# Reading the interface between a nanobody and a thermonuclease family protein

The target is a thermonuclease family protein from the Bacillus subtilis group: MNKYQFAVTYIVDGDTVEGDLICQDLGIVFPKQRLRFMWCNTPERGQEGYQEAKDFTDSYLSEKTVTLGVYKKDAFGRWLTDVYISEDETLNQLLLKEGLAVPFKD

The starting nanobody, numbered sequentially like the target, is: EVQLVESGGGLVQPGGSLRLSCTASGMTFDDNLMGWYRQAPGNQRELAATISDSGATTYADSVKGRFTISRDKNTVYLQMNSLKPEDTAVYYCHLQELDDSGRFSGYWGQGTQVTVSS

Co-folded model of the target and the binder:
């Protein structure tokens, strides 16, 4: 897992945001990148809890630069990421704790 | 396939301690999240604590400072100190994995009963 800085520009929903991925080691910024948060699944548009989860993510991330742990891209071209809110805590795990997201089931 | 085996539950007096463990067999991916959820009678299952493969943690507010989650590869532990009657629940181990294609899979254990009663 590699860590990057990310300047959040748009909250898509509770588990998905858009922004600029900052690769400081190379001096490169990748604009308009989509992040999909690891481990958590927030309600889709039209489902109960959609706006609550989106507002929660907005309160933590809107117009901020944050540290990501980046895993890989998914089939939709989104970066699968941990979104750090402190050294040892991620927003994606916090969403699970708050009951705003559910874990994946098989 | 993936199987989760929990142990360590039981009956304990208020203020006591228990240590839960859960071993995942059949795991195939290094990128994973393990954790403990709990369900008291008449309530929905709720997160108690989680820990990722990178060591990132979260705790329910009601257990923070009293419970400590830790892991050793495919085994997750929950040290539960200063137990209260409110902690009485079935505790379920949960594993999520991220596969090579970027897909998530999730698995639940059968649960272990924790009862805190004087």
């Amino acid at each position: 897992m590699n860590k990057y800085q990310f300047a959040v520009t748009y909250i898509v929903d509770g588990d998905t945001v858009e922004g600029d991925l900052i690769c400081q080691d190379l001096g490169i910024v990748f604009p308009k990148q989509r992040l999909r948060f690891m481990w958590c699944n927030t309600p889709e548009r039209g489902q109960e809890g959609y706006q609550e989860a989106k507002d929660f993510t907005d309160s933590y991330l809107s117009e901020k630069t944050v540290t990501l742990g980046v895993y890989k891209k998914d089939a939709f071209g989104r970066w699968l990421t941990d979104v750090y809110i402190s050294e040892d805590e991620t927003l994606n795990q916090l969403l699970l704790k708050e009951g705003l997201a559910v874990p994946f089931k098989d | 396939e993936v199987q989760l085996v929990e142990s360590g539950g039981g009956l304990v007096q208020p203020g006591g301690s228990l240590r839960l463990s859960c071993t995942a067999s059949g795991m195939t991916f290094d990128d994973n999240l393990m954790g403990w959820y709990r369900q008291a009678p008449g309530n929905q299952r709720e997160l108690a604590a989680t820990i990722s493969d990178s060591g990132a943690t979260t705790y329910a507010d009601s257990v923070k400072g009293r419970f400590t989650i830790s892991r050793d590869k495919n085994t997750v532990y929950l040290q539960m100190n200063s137990l209260k009657p409110e902690d009485t629940a079935v505790y379920y181990c949960h594993l999520q994995e991220l596969d090579d294609s970027g897909r998530f899979s999730g698995y639940w254990g059968q649960g272990t009963q924790v009862t805190v009663s004087s």

All structures and binding outcomes here are computational predictions, and none has been measured.

## CDR1

The first mutant is D31->N, and relative to the starting design, our initial reference, predicted binding is essentially unchanged. Aspartate and asparagine both rest against the target's Y71, so this CDR1 contact seems not to need a negative charge. Elsewhere, the binder's D100 gains a backbone hydrogen bond to target K72, and its K64 loses a salt bridge to target E89. The reference keeps D31.

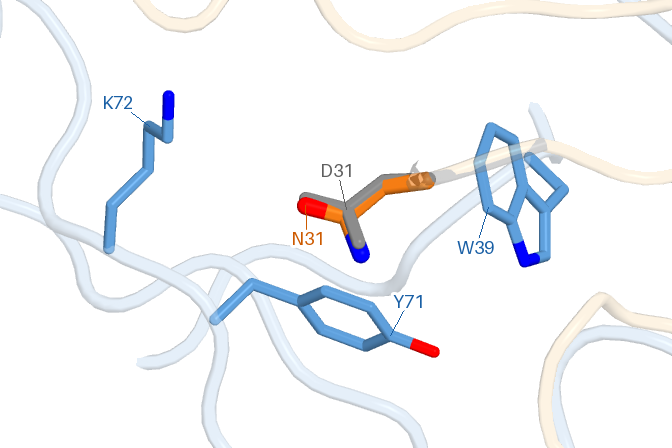
D31->N near target W39, Y71 and K72, with the old side chain gray, the new one orange and target residues blue. Throughout, dashed lines are the polar contacts of just the one model drawn; the description keeps to bonds found in a majority of the models.

What L33->I does to predicted binding is reduce it. The binder's leucine lies against target W39 and Q93, whereas the mutant docks differently, with isoleucine meeting target I28 and F30. These side chains are isomers, but isoleucine branches closer to the backbone, which may fit the original site poorly. L33 stays.

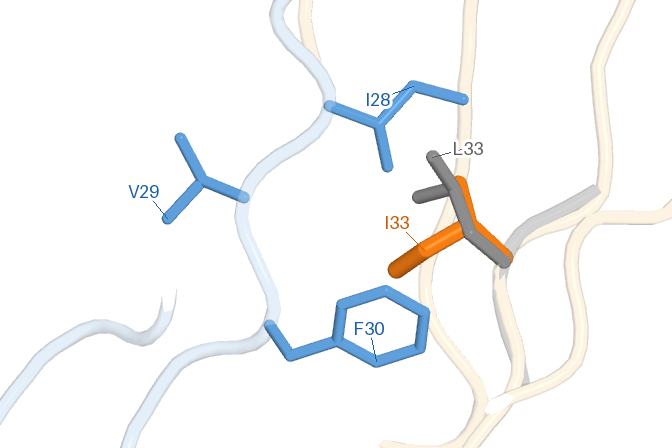
L33->I with target I28, V29 and F30, the old binder laid onto the new pose.

## Between the CDR1 and CDR3 contacts

The G102->A mutant is predicted to leave the binder better able to bind the target. In CDR3, glycine only grazes target K72, D74 and L80, while alanine sits against K72 and D74. The added methyl group may fill a little space or steady the loop. The binder's K64 salt bridge to target E89 disappears, as does the hydrogen bond from its H94 to the backbone of target F104. This mutant becomes the reference.

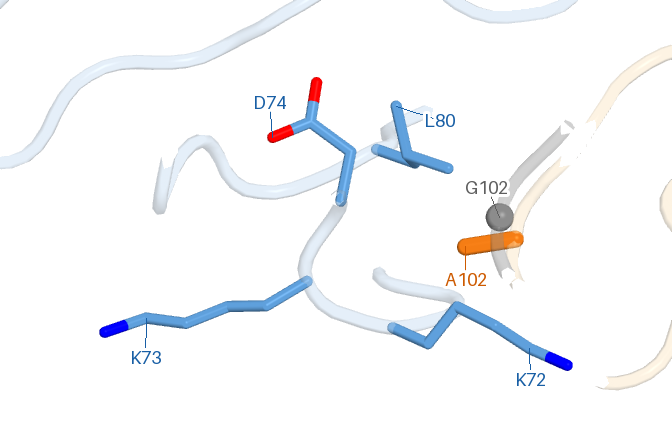
G102->A beside target K72, K73, D74 and L80.

Against the target, L33->F makes for a much worse binder in the prediction. No reliable docking arrangement emerges, so there are no new contacts to read. A rigid aromatic ring is plausibly too bulky for the place leucine occupies beside target W39 and Q93. The change is dropped.

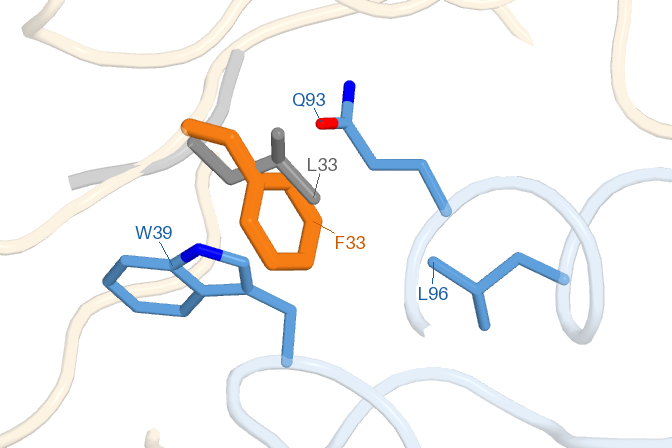
L33->F laid onto the reference pose, near target W39, Q93 and L96.

With Q96->M, the binder is expected to hold the target about as tightly as the reference does. This CDR3 glutamine hydrogen-bonds to the backbone of target W39 and F104, and lies against those residues and P103. Methionine gives up the hydrogen bonds but keeps the packing. A flexible, unbranched chain of similar size apparently suffices, perhaps because nonpolar contact offsets the loss. Q96 is retained.

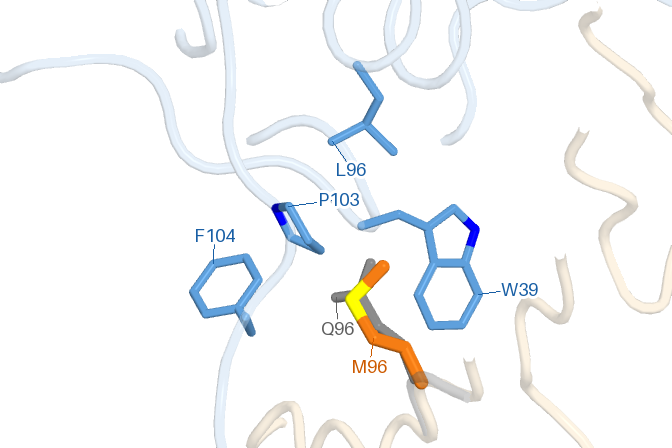
Q96->M among target W39, L96, P103 and F104.

For G106->K, predicted binding deteriorates sharply. The binder's glycine, in CDR3, forms a backbone-to-backbone hydrogen bond with target D106. Lysine loses it and only brushes target P103, F104 and K105. The lost bond need not be the main cause: a long side chain may obstruct the close approach that glycine allows, and it brings positive charge near target K105. Glycine stays.

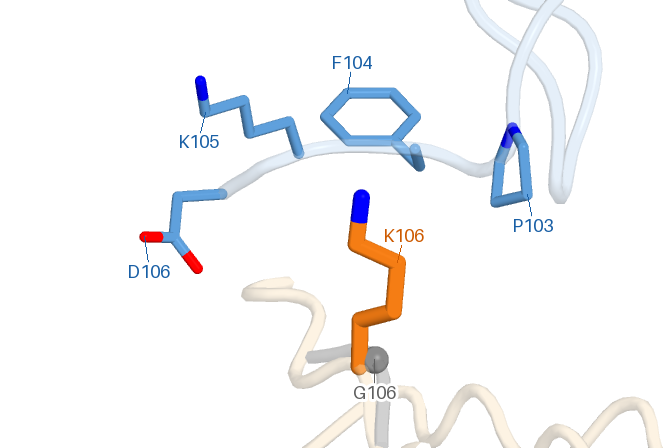
G106->K near target P103, F104, K105 and D106.

What Q96->F does to computed binding is reduce it severely, and the mutant cannot be placed on the target with confidence. Methionine is tolerated here without glutamine's hydrogen bonds, so their loss is an unlikely explanation on its own. More probably, the space beside target W39, P103 and F104 accepts a slender chain but not a broad ring. The reference keeps Q96.

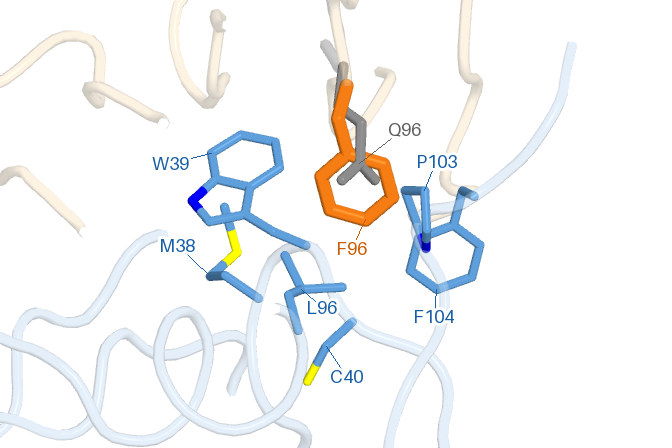
Q96->F laid onto the reference pose, among target M38, W39, C40, L96, P103 and F104.

The L33->G mutant is thought to leave the binder far less able to bind the target, again without a trustworthy model of the complex. Glycine removes the side chain that meets target W39 and Q93, and makes the backbone more flexible. Smaller, larger and differently branched residues all fare worse, suggesting that this site selects for leucine's particular shape. L33 remains.

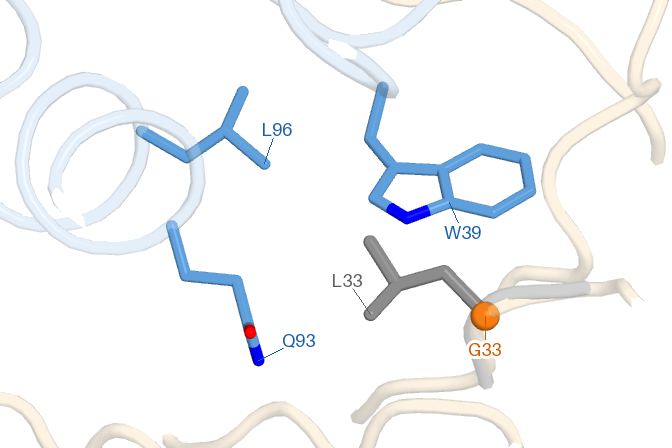
L33->G laid onto the reference pose, near target W39, Q93 and L96.

## CDR2 and the target helix

Against the target, T58->F makes for a binder of about the same predicted strength. The CDR2 threonine touches Q93 in a target helix, and phenylalanine extends that contact to E89 and K97. The binder's H94 also regains its hydrogen bond to the backbone of target F104. However, binder L33 loses contact with Q93, L47 loses contact with K97, and T50 loses its hydrogen bond to Q93. Gains and losses seem to cancel, and T58 stays.

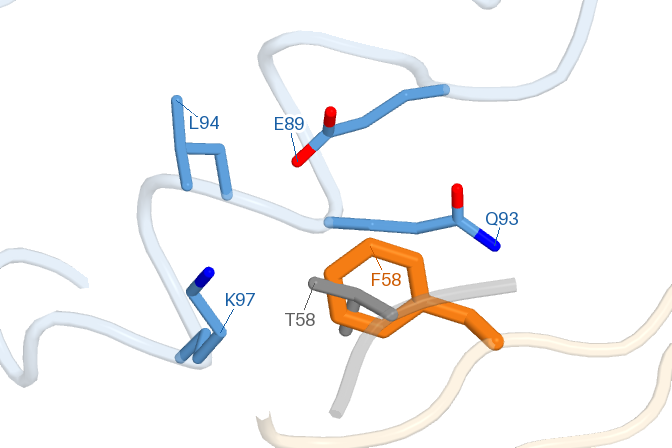
T58->F beside target E89, Q93, L94 and K97.

With Y59->D, the result is a looser predicted binder than the reference. Either residue at this CDR2 position makes only glancing contact with target K97, so the contacts do not explain the decline. One possibility is that tyrosine supports the nanobody's own structure in a way that a small, charged residue cannot. The change is dropped.

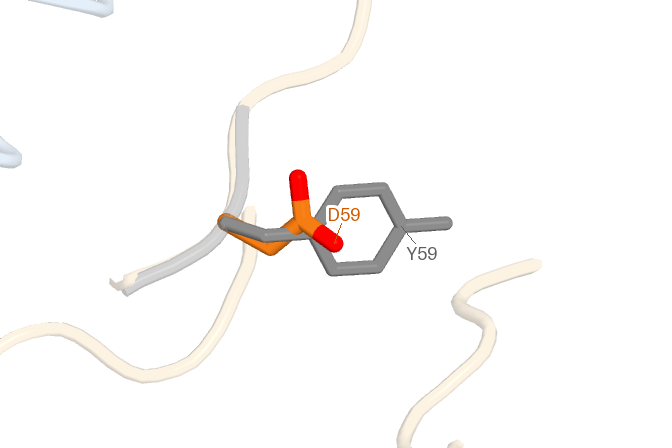
Y59->D, with no target residue close enough to be drawn.

## Around the target's W39 and Y71

For F104->V in the binder's CDR3, predicted binding improves. The phenylalanine lies against target M38, W39, L80 and the target's own F104, while valine keeps only W39 and F104. Binder L98 also loses contact with target L80, and binder G106 loses its backbone hydrogen bond to target D106, showing that this bond is dispensable here.

Lost contacts do not explain an improvement, although a smaller hydrophobic side chain might let the loop settle with less strain. The mutant becomes the reference, carrying both A102 and V104.

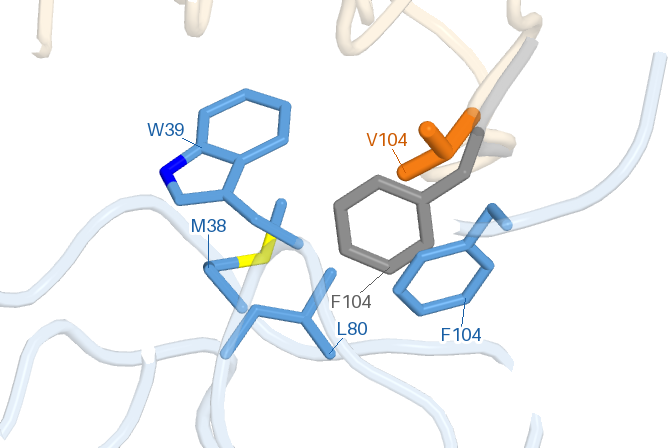
The binder's F104->V beside target M38, W39, L80 and F104.

What D53->P does to predicted binding is strengthen it. The CDR2 aspartate only skims target W39 and Y71, whereas proline settles against Y71. Its nonpolar ring is a natural partner for an aromatic side chain, and it restricts the backbone. Better packing, a stiffer loop and removal of a charge could each contribute. P53 joins A102 and V104 in the new reference.

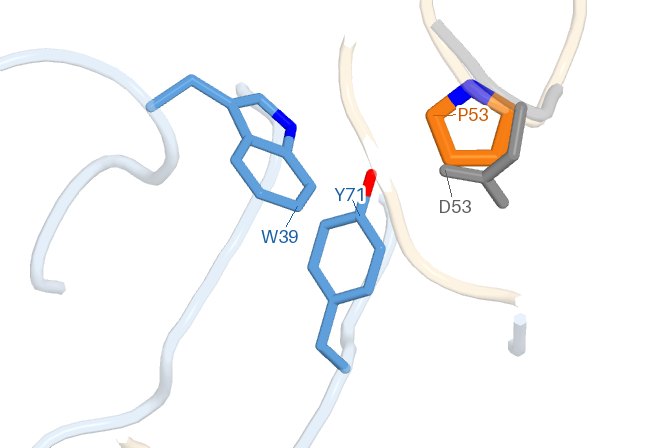
D53->P near target W39 and Y71.

The A102->G mutant is expected to leave the binder about as able to bind the target as the reference. Alanine's packing against target K72 and D74 gives way to faint contact with K72 and L80, while binder D100 gains a backbone hydrogen bond to K72, which may compensate. Notice that alanine's earlier advantage is not evident once V104 and P53 are present: the value of a change can depend on its background. A102 is kept.

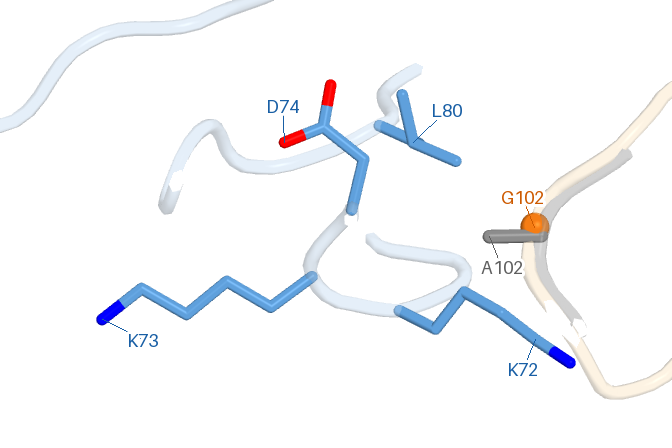
A102->G beside target K72, K73, D74 and L80.

## The CDR2 and CDR3 edges

Against the target, A56->I makes for an essentially unchanged binder in the prediction. This CDR2 alanine hydrogen-bonds through its backbone to target Q93. Isoleucine preserves the bond and adds side-chain contact with target Y84, D88, E89, T90 and Q93. Binder T58 now reaches target K97, but binder T57 loses its backbone pairing with target D88. A hydrophobic group may gain little on such a polar surface. A56 stays.

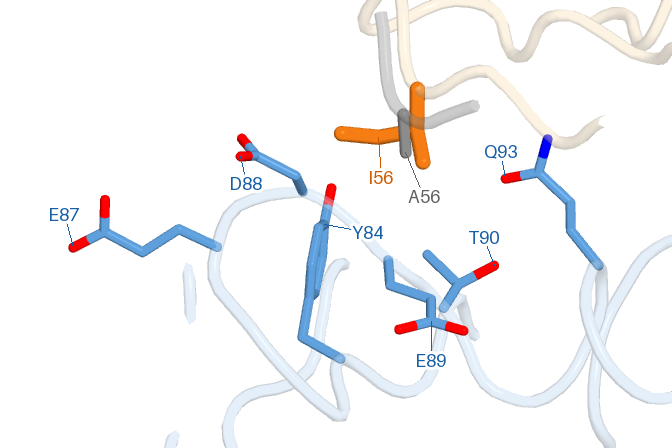
A56->I among target Y84, E87, D88, E89, T90 and Q93.

With S105->Y, the binder is modelled as binding about as tightly as the reference. The CDR3 serine scarcely reaches target D106, and tyrosine rests against it. That residue is charged and ends the target chain, so it probably offers the ring little lasting burial. Serine is retained.

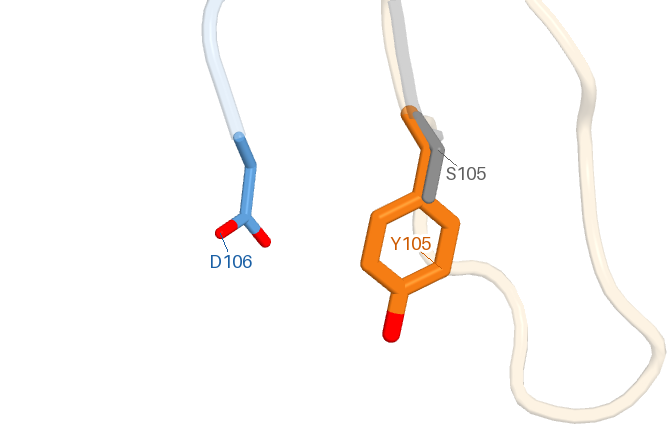
S105->Y next to target D106.

For A56->Q, predicted binding holds roughly steady. Glutamine keeps alanine's backbone hydrogen bond to target Q93, touches target Y84, D88, E89 and T90, and hydrogen-bonds to the backbone of target E87. Binder K64 recovers its salt bridge with E89, while binder S54 loses its hydrogen bond to Y84. Like isoleucine, glutamine trades an existing interaction for new ones, which may be why neither helps. Alanine remains.

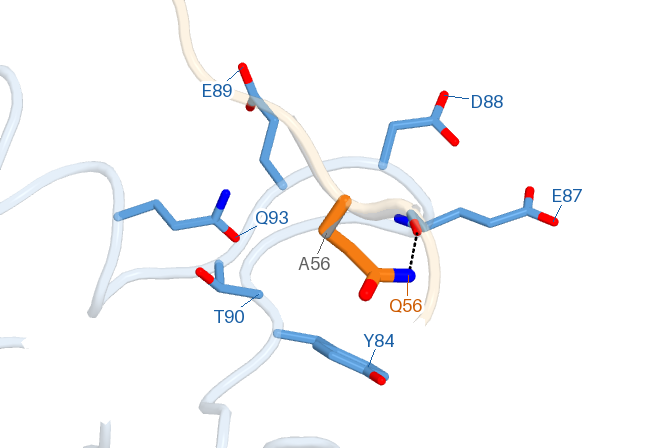
A56->Q among target Y84, E87, D88, E89, T90 and Q93.

What T58->Q does to expected binding is essentially nothing. Where threonine touches only target Q93, glutamine also meets target L94 and K97 and hydrogen-bonds to E89. Binder T50 exchanges its hydrogen bond to Q93 for simple contact, and binder D61 comes close to the like-charged target E98. As with phenylalanine, greater reach at position 58 seems to be offset by disturbing its neighbours. T58 stays.

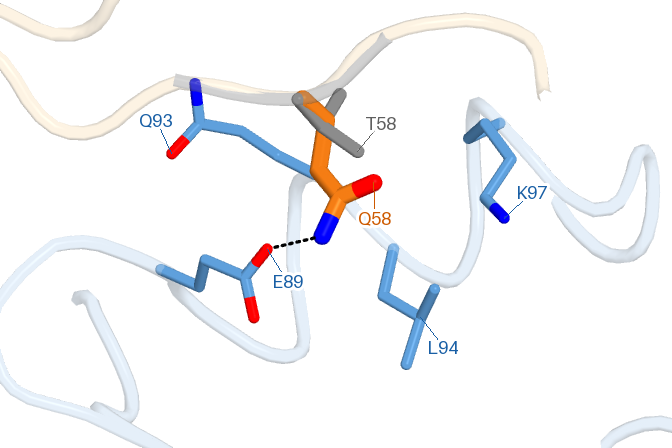
T58->Q beside target E89, Q93, L94 and K97.

## The whole interface

The best design carries G102->A, F104->V and D53->P. It has a confidently modelled interface and is predicted to bind far better than the starting nanobody.

Its sequence is: EVQLVESGGGLVQPGGSLRLSCTASGMTFDDNLMGWYRQAPGNQRELAATISPSGATTYADSVKGRFTISRDKNTVYLQMNSLKPEDTAVYYCHLQELDDSARVSGYWGQGTQVTVSS

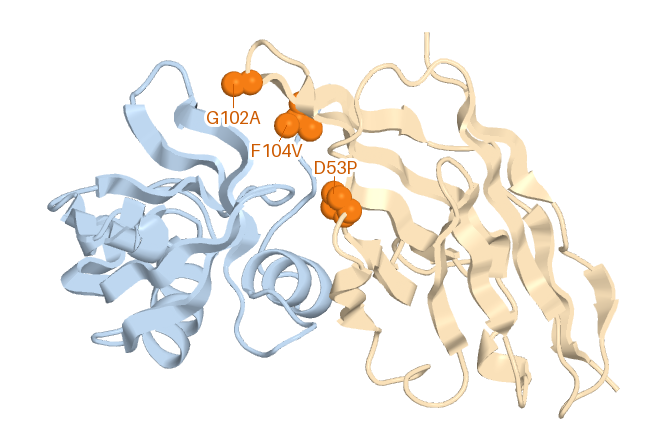
The final complex, with the target pale blue, the binder pale orange and side chains that differ from the start shown as orange spheres.

The predictions favor well-fitted side chains around the target's W39. Binder position 33 prefers leucine, position 96 accepts a slender glutamine or methionine, and position 104 does better with valine than phenylalanine. Nearby, proline at binder position 53 suits the target's Y71. Alanine at 102 is a reasonable partner for target K72 and D74, although glycine does about as well in the final background.

Other contacts support the model but are not directly tested. Binder L98 lies against target M38, W39, Y71 and K72, and binder L47 against target L96 and K97. Binder T50, S54 and T57 hydrogen-bond to target Q93, Y84 and D88 respectively, and binder D61 forms a salt bridge with target K97.

On the binder, the predictions argue against phenylalanine at 33 or 96, isoleucine or glycine at 33, lysine in place of G106, and aspartate in place of Y59. Larger side chains at 56, 58 and 105 are tolerated but bring no clear gain. Overall, they favor a close fit around the target's aromatic residues over added contact along its polar edges.